# Redesigning a minibinder for a Gracilibacillus nitroreductase

The target is a putative NAD(P)H nitroreductase from Gracilibacillus.

Target sequence: MDLKQLIKDRRSIAAYKEDAVSADLMKELLDVAVWVPNHKMTEPWRFVFVTDETKKKLAEINRDIAKEKAKNASEEELEQIGEIGYQKIMSVPFIIFVINQVNPIEKLIEEDYASASCLIQNFSLLAWEKGLSVFWKTGKLAFCEETADLIRLQDNERVIGLLQVGYPAKDQSPVMRIPATDRITELS

Starting binder sequence: DDFDEDEIDDDLLDDAEDDAEEDNSEIAERVAAAGNSIRGKLQALMDVFAEAAENGDTETATLARLYLLLIAGGLPQVQAVLAQYD

Modelled complex:
């Protein structure tokens, strides 16, 4: 598959087959994905793989978030909503947290985030080439204190994202982009 | 007026659309017809709820309410629509 087609074909599908995802494959793809532009070569990132019992605890956190978010729901609705939230996480074959060390120089924090974002995009393209979809989750589950405690986040670190990885269970049609040529200003 | 998109779980919105294909074709058709935007799909779901509630279609209204609470229960616009039909 050529690079142009890979970039255009990649999707963030969040519905997965039950097939196991190899941790060794994830490590292999991450070793390539880290080859990104990085001002000052800070290399701020590290990764946490979430499996088995830790995944169950993450699913419990998501259950509680879903219930808290459902304001004015009945007790029966809260139990249904919580169970959906729990199973949403349990259905994910492989979960990776991408974590940056927070740069002590404040203006470099944004540049370090940009480098980690490039890393995540590289990883997503590499995974798609292997038949895997990556969903980059940045909601409350990824950033809440309970998750930070669960993954042993340090005081000088921040979560960049929760990556859900799996073999996609459905196709997803592309959402067309406004051509870049429509947004060019040429100054001479 | 604007939706706070941080309060919308867009992967759960996709899941609800898929679940509706099995559970309630009216919800599935209305959400699919809204196009690909998160805001459009959420608005369609709110509209389906309000119409079902007004028409006495309790089954559709109950399911749409559950999806709204799951996806975006923290949004004031969602809570306002749900409160009209308590």
């Amino acid at each position: 598959m050529d690079l142009k087609q890979l970039i255009k074909d990649r999707r963030s599908i969040a519905a997965y087959k039950e097939d196991a995802v190899s941790a060794d494959l994830m490590k292999e793809l991450l070793d390539v994905a880290v080859w990104v532009p990085n001002h000052k070569m800070t290399e701020p990132w590290r990764f946490v793989f979430v499996t088995d019992e830790t995944k169950k605890k993450l699913a419990e956190i998501n259950r509680d978030i879903a219930k808290e978010k459902a304001k004015n729901a009945s007790e029966e609705e809260l139990e249904q909503i919580g169970e959906i939230g729990y199973q949403k996480i349990m259905s994910v074959p492989f979960i990776i947290f991408v974590i940056n060390q927070v740069n002590p120089i404040e203006k470099l924090i944004e540049e370090d985030y940009a480098s980690a974002s490039c890393l995540i995009q590289n990883f997503s393209l590499l995974a798609w080439e292997k038949g895997l979809s990556v969903f980059w989750k940045t909601g409350k589950l990824a950033f809440c204190e309970e998750t930070a405690d669960l993954i042993r986040l340090q005081d000088n670190e921040r979560v960049i994202g929760l990556l859900q990885v799996g073999y996609p269970a459905k196709d997803q049609s592309p959402v067309m982009r406004i051509p870049a040529t429509d947004r060019i200003t040429e100054l001479s | 007026d604007d939706f706070d998109e941080d309060e919308i779980d867009d992967d759960l919105l996709d899941d609800a659309e898929d679940d509706a294909e099995e559970d309630n074709s009216e919800i599935a058709e209305r959400v699919a017809a809204a196009g690909n935007s998160i805001r459009g799909k959420l608005q369609a779901l709110m509209d389906v709820f309000a119409e079902a509630a007004e028409n006495g279609d309790t089954e559709t209204a109950t399911l749409a309410r559950l999806y709204l609470l799951l996806i975006a229960g923290g949004l004031p616009q969602v809570q306002a629509v749900l409160a009209q039909y308590d």

All structures and binding effects described here are computer predictions, not laboratory measurements.

## Mutant 1

Problem: Would D18F+A20L+E59D be a step backward for the starting binder?

Solution: No, it is a predicted step forward and becomes the working design. In binder helix 1, Phe18 gives up Asp18's salt bridge to target Lys170, and none of the new residues touches the target steadily. The binder shifts, bringing its Leu66 against target Glu77 and Ile84 and its Leu69 into a backbone hydrogen bond with target Lys71. No single change can be credited.

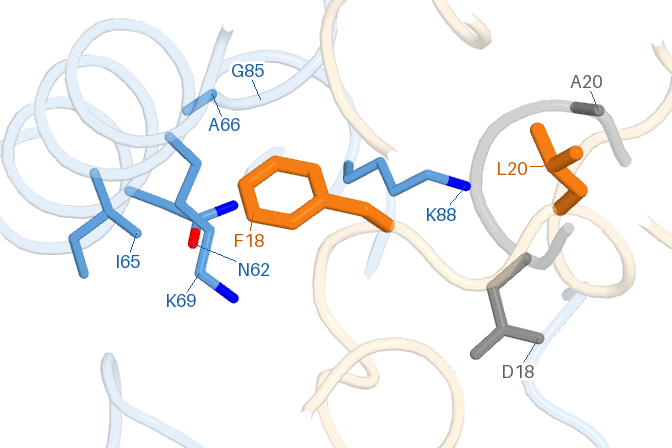
D18F and A20L near target Lys69 and Lys88, with the old binder overlaid on the new pose, old side chains gray, new ones orange and target residues blue. In every panel, a dashed line is a polar contact in that particular model; the text goes by what most predictions agree on, which may be fewer bonds.

## Mutant 2

Problem: Put plainly, does R65I+L70F help or harm binding?

Solution: It greatly harms predicted binding and is discarded. In the working design's helix 4, Arg65 forms a salt bridge with target Glu77, and Leu70 rests against target Ala66 and Ile81. The mutant cannot be placed reliably on the target. Isoleucine's lack of charge may be responsible, but the phenylalanine could also contribute.

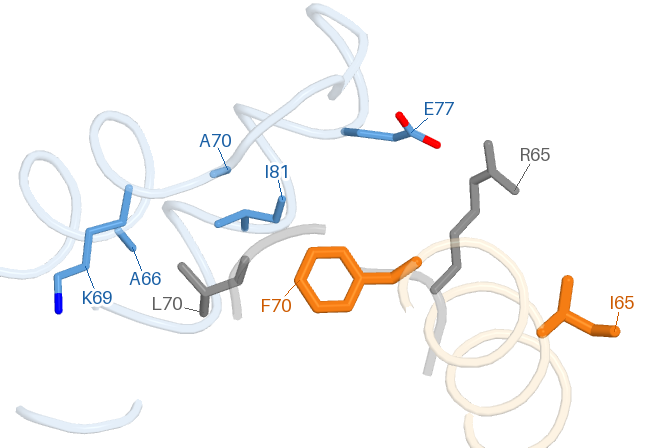
R65I and L70F overlaid on the earlier pose, beside target Ala66, Glu77 and Ile81.

## Mutant 3

Problem: Does A16N+E17I+R65E bind less well than the working design?

Solution: Yes, far less well by prediction, so it is dropped. Beforehand, binder Ala16 has no steady contact, Glu17 only grazes target Lys88, and Arg65 pairs with target Glu77. Afterward, no dependable binding arrangement emerges. A glutamate at binder position 65 would plausibly repel target Glu77, though the two helix 1 changes may share the blame.

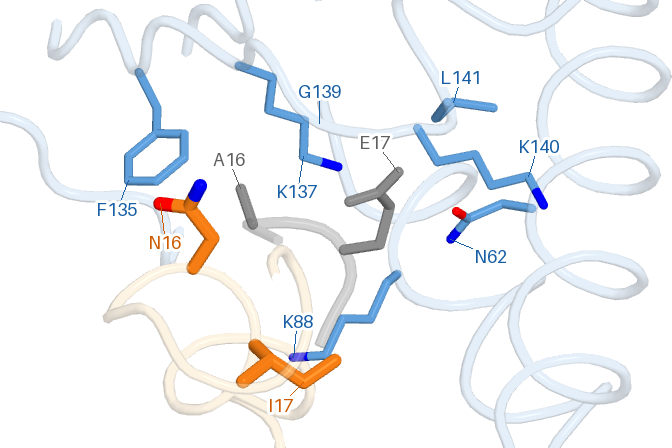
A16N and E17I overlaid on the earlier pose, near target Lys88, Phe135 and Lys137.

## Mutant 4

Problem: Will the target be bound less tightly after L70W+Q77E?

Solution: No, more tightly, according to the prediction, and both changes are kept. Binder Leu70 reaches only target Ala66 and Ile81, whereas Trp70, in a shifted pose, also covers target Lys69, Ile84 and Gly85. Its broad ring seems suited to this mostly nonpolar helical surface, where glycine leaves room. Binder position 77, in helix 5, has no steady contact either way, making tryptophan the likelier contributor, although it is not tested alone here.

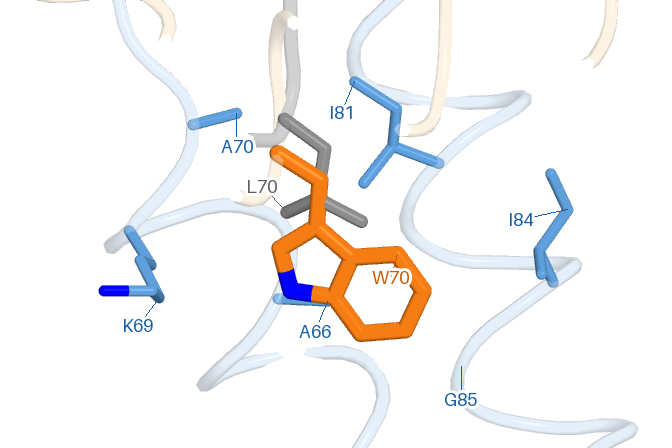
L70W among target Ala66, Lys69, Ile81, Ile84 and Gly85.

## Mutant 5

Problem: Would F18D+W70M+G73D set this binder back?

Solution: Yes, modelled binding worsens sharply, and the working design stands. Binder position 18 trades packing against target Ile13, Ala14 and Ala15 for a salt bridge to target Lys170. Binder Met70 keeps only target Ile81 and Ile84 from tryptophan's patch. In the binder's loop, Asp73 adds hydrogen bonds to target Lys71 and Asn72, while binder Leu69 loses its backbone bond. The new polar contacts apparently cannot repay these losses.

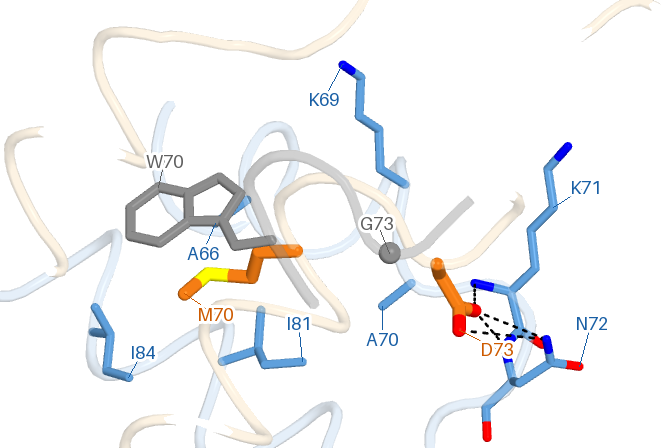
W70M and G73D with target Lys71, Asn72, Ile81 and Ile84.

## Mutant 6

Problem: Does W70Y on its own help or harm binding?

Solution: It harms predicted binding severely, so tryptophan stays. Binder Tyr70 still meets target Ala66, Ile81, Ile84 and Gly85 but misses target Lys69, and the backbone bond between binder Leu69 and target Lys71 disappears. This isolated change suggests that being aromatic is insufficient: the patch seems to need tryptophan's larger double ring.

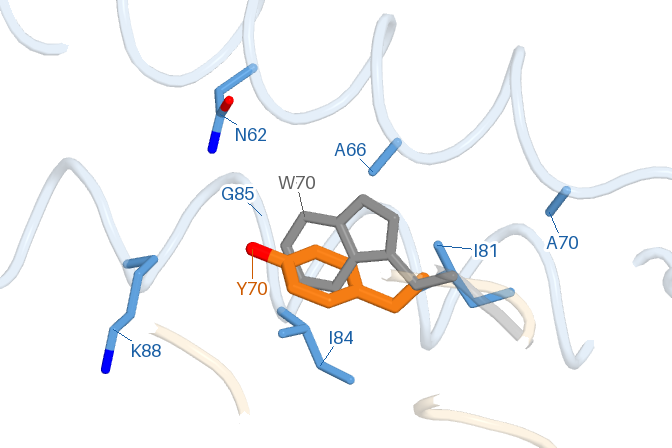
W70Y against target Ala66, Ile81, Ile84 and Gly85.

## Mutant 7

Problem: Does the R39K mutant bind less well than the working design?

Solution: No, it is expected to bind about as well, and it is not adopted. Neither arginine nor lysine at this helix 3 position of the binder touches the target steadily, and the charge is conserved. Binder Asp11 slips off target Phe135 at no evident cost.

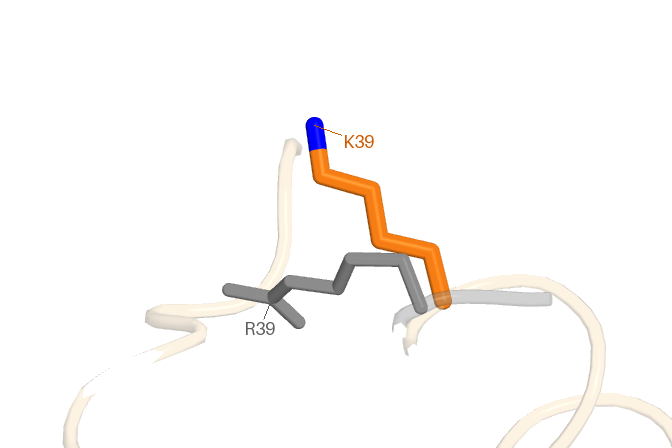
R39K, with no target residue close enough to draw.

## Mutant 8

Problem: Will L12H loosen the binder's hold on the target?

Solution: Yes, the computed hold is looser, and the change is rejected. In binder helix 1, Leu12 lies against target Lys69, while His12 has no lasting contact. The pose shifts, separating binder Asp11 from target Phe135 and Lys137. The more polar histidine may be a poorer partner for lysine's hydrocarbon stem.

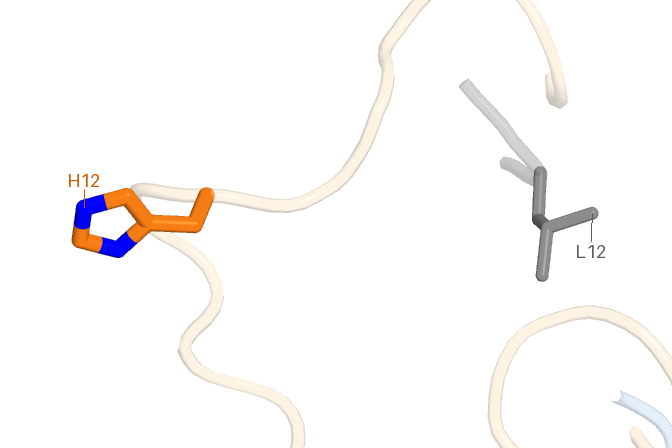
L12H, with the old binder overlaid on the new pose and no target residue near enough to show.

## Mutant 9

Problem: Would D15M+W70Y be a step backward?

Solution: Yes, a large one in predicted binding, so neither change is kept. Binder Asp15 leans on target Lys88 and forms a salt bridge with target Lys137, and uncharged Met15 does neither. Binder Tyr70 again misses target Lys69, and the pose shifts. Since W70Y is very damaging alone, the cost of D15M is uncertain.

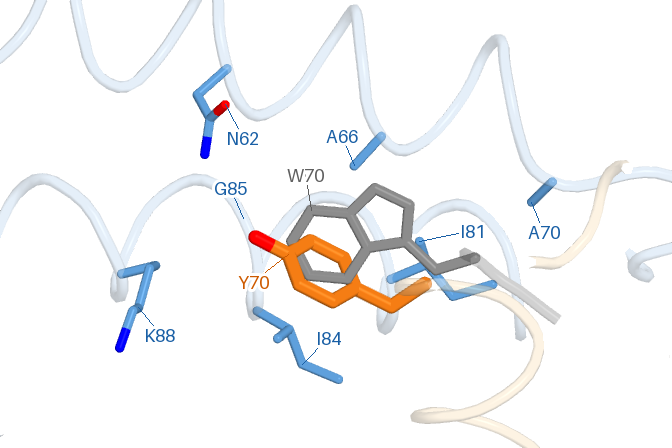
W70Y beside target Ala66, Ile81, Ile84 and Lys88.

## Mutant 10

Problem: Is E17L+A34Y a help or a hindrance to binding?

Solution: It helps, by prediction, and both changes join the working design. Binder Glu17 only brushes target Gln172, and Leu17 has no steady contact. Neither does alanine or tyrosine at position 34 in binder helix 2. Elsewhere, binder Tyr67 gains a hydrogen bond to target Lys88, but the changed residues' own contacts do not explain the improvement.

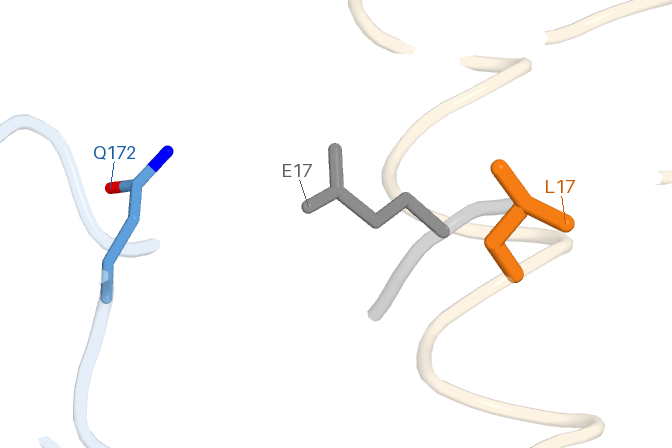
E17L near target Gln172.

## Mutant 11

Problem: Does D15E+L66T+W70M bind less well than the working design?

Solution: Yes, predicted binding is far poorer, and the mutant is set aside. In the working design, Asp15 touches target Lys88, Leu66 nestles among target Glu77, Gln80, Ile81 and Ile84, and Trp70 covers the adjoining patch. The mutant has no trustworthy pose. Shrinking two nonpolar side chains on binder helix 4 probably undermines the interface's core, although the three effects cannot be separated.

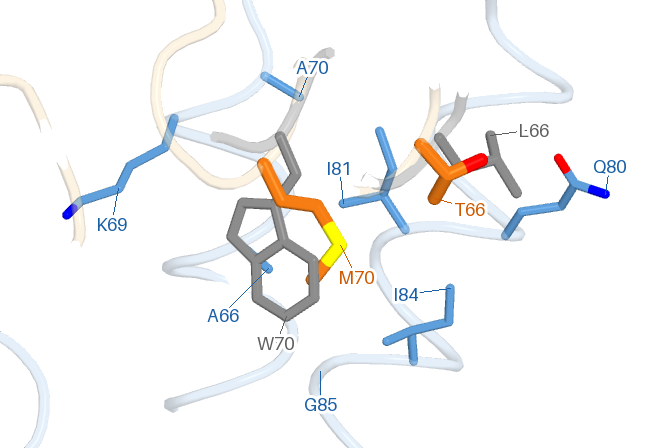
L66T and W70M with target Ala66, Gln80, Ile81 and Ile84.

## Mutant 12

Problem: Will the target be held less tightly after D19T+L66S+L69I?

Solution: Yes, much less tightly in the model, so the working design is unchanged. Binder Thr19 loses Asp19's salt bridge to target Lys88. Binder Ser66 replaces leucine's broad packing with a hydrogen bond to target Gln80. Binder Ile69 contacts target Ala70, Glu77 and Ile81 but lacks Leu69's backbone bond to target Lys71. Any of these losses could matter.

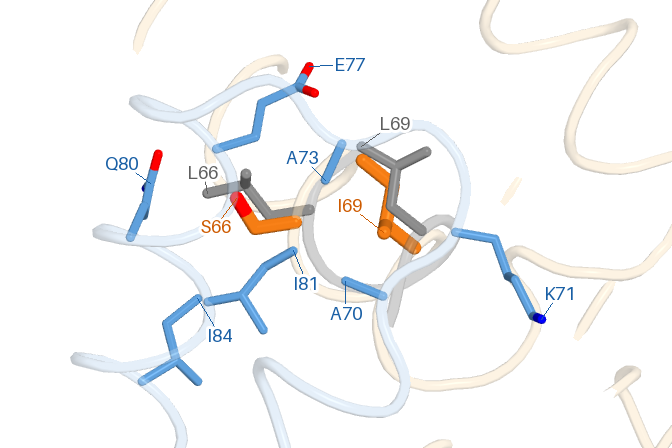
L66S and L69I near target Lys71, Glu77, Gln80 and Ile81.

## Mutant 13

Problem: Would A32P move this binder backward?

Solution: No, predicted binding moves forward, and this becomes the working design. Position 32 in binder helix 2 makes no steady target contact as alanine or proline, so contacts leave the gain unexplained. Proline might stiffen the binder's backbone usefully, but that is conjecture.

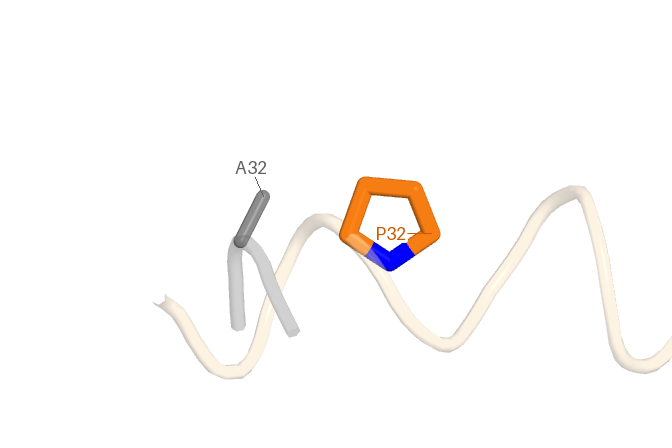
A32P, with no target residue within drawing range.

## Mutant 14

Problem: In plain terms, does D11Q+L66S help or harm binding?

Solution: It harms computed binding and is not carried forward. Binder Gln11 keeps Asp11's contact with target Phe135, adds target Lys137, and hydrogen bonds to the backbone of target Trp136 and Thr138. Binder Ser66, however, merely skims target Gln80, Ile81 and Ile84, where leucine packs. The lost nonpolar packing probably outweighs the added bonds.

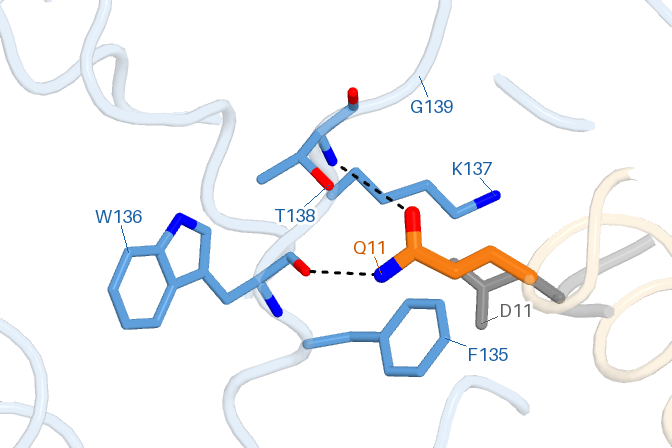
D11Q beside target Phe135, Trp136, Lys137 and Thr138.

## Mutant 15

Problem: Does R65N+G73D bind the target less well than the working design?

Solution: Yes, far less well in the prediction, so it is rejected. Short, neutral Asn65 on the binder scarcely reaches target Glu77, arginine's salt bridge partner. Binder Gly73 bonds through its backbone to target Asn72, whereas Asp73 presses against target Ala70, Lys71 and Asn72. As in mutant 5, binder Leu69 loses its backbone bond, suggesting that aspartate disturbs the fit against this target loop.

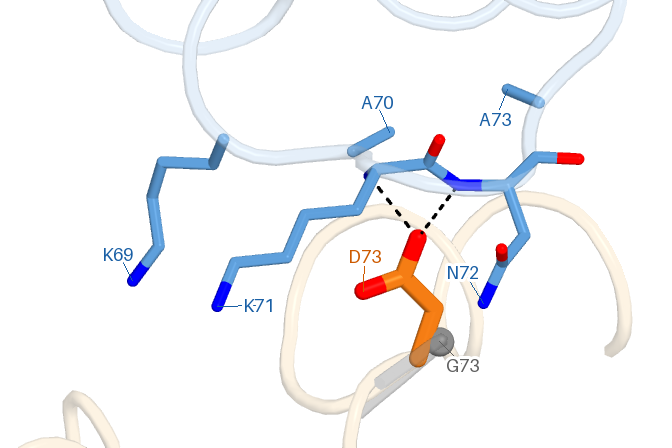
G73D next to target Ala70, Lys71 and Asn72.

## The final design

The best design is mutant 13, which carries E17L+D18F+A20L+A32P+A34Y+E59D+L70W+Q77E and is predicted to bind far better than the starting binder.

Final sequence: DDFDEDEIDDDLLDDALFDLEEDNSEIAERVPAYGNSIRGKLQALMDVFAEAAENGDTDTATLARLYLLWIAGGLPEVQAVLAQYD

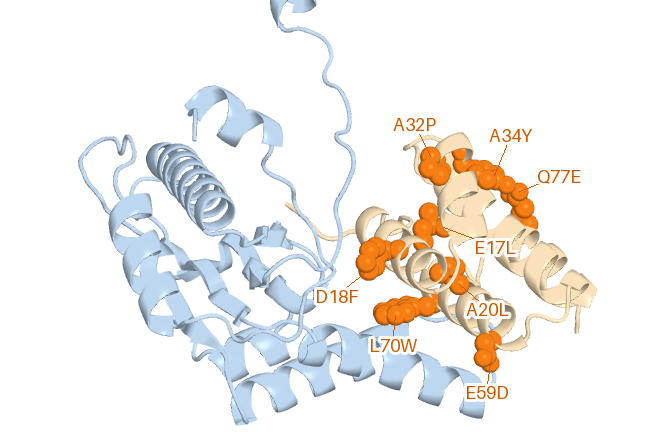
The whole final complex, with the target pale blue, the binder pale orange and side chains that differ from the start as orange spheres.

## What this target wants from a binder

The predictions favor an interface centered on binder helix 4. The clearest preference is for tryptophan at position 70, spanning target Ala66, Lys69, Ile81, Ile84 and Gly85, where even tyrosine falls far short. Evidence from combined changes also favors nonpolar leucine at 66 against the target's isoleucines, and positive arginine at 65 opposite target Glu77. Binder Leu69 and Gly73 supply backbone hydrogen bonds to target Lys71 and Asn72, respectively.

Binder helix 1 appears to provide support. Leucine is preferred to histidine at 12, Phe18 packs against target Ala15 and Lys170, and the acidic Asp15 and Asp19 face target Lys88.

The predictions argue against shrinking binder positions 66 or 70, removing the positive charge at 65, or placing aspartate at 73, although of these only position 70 is changed alone. In these mutants, extra polar contacts do not make up for lost nonpolar packing.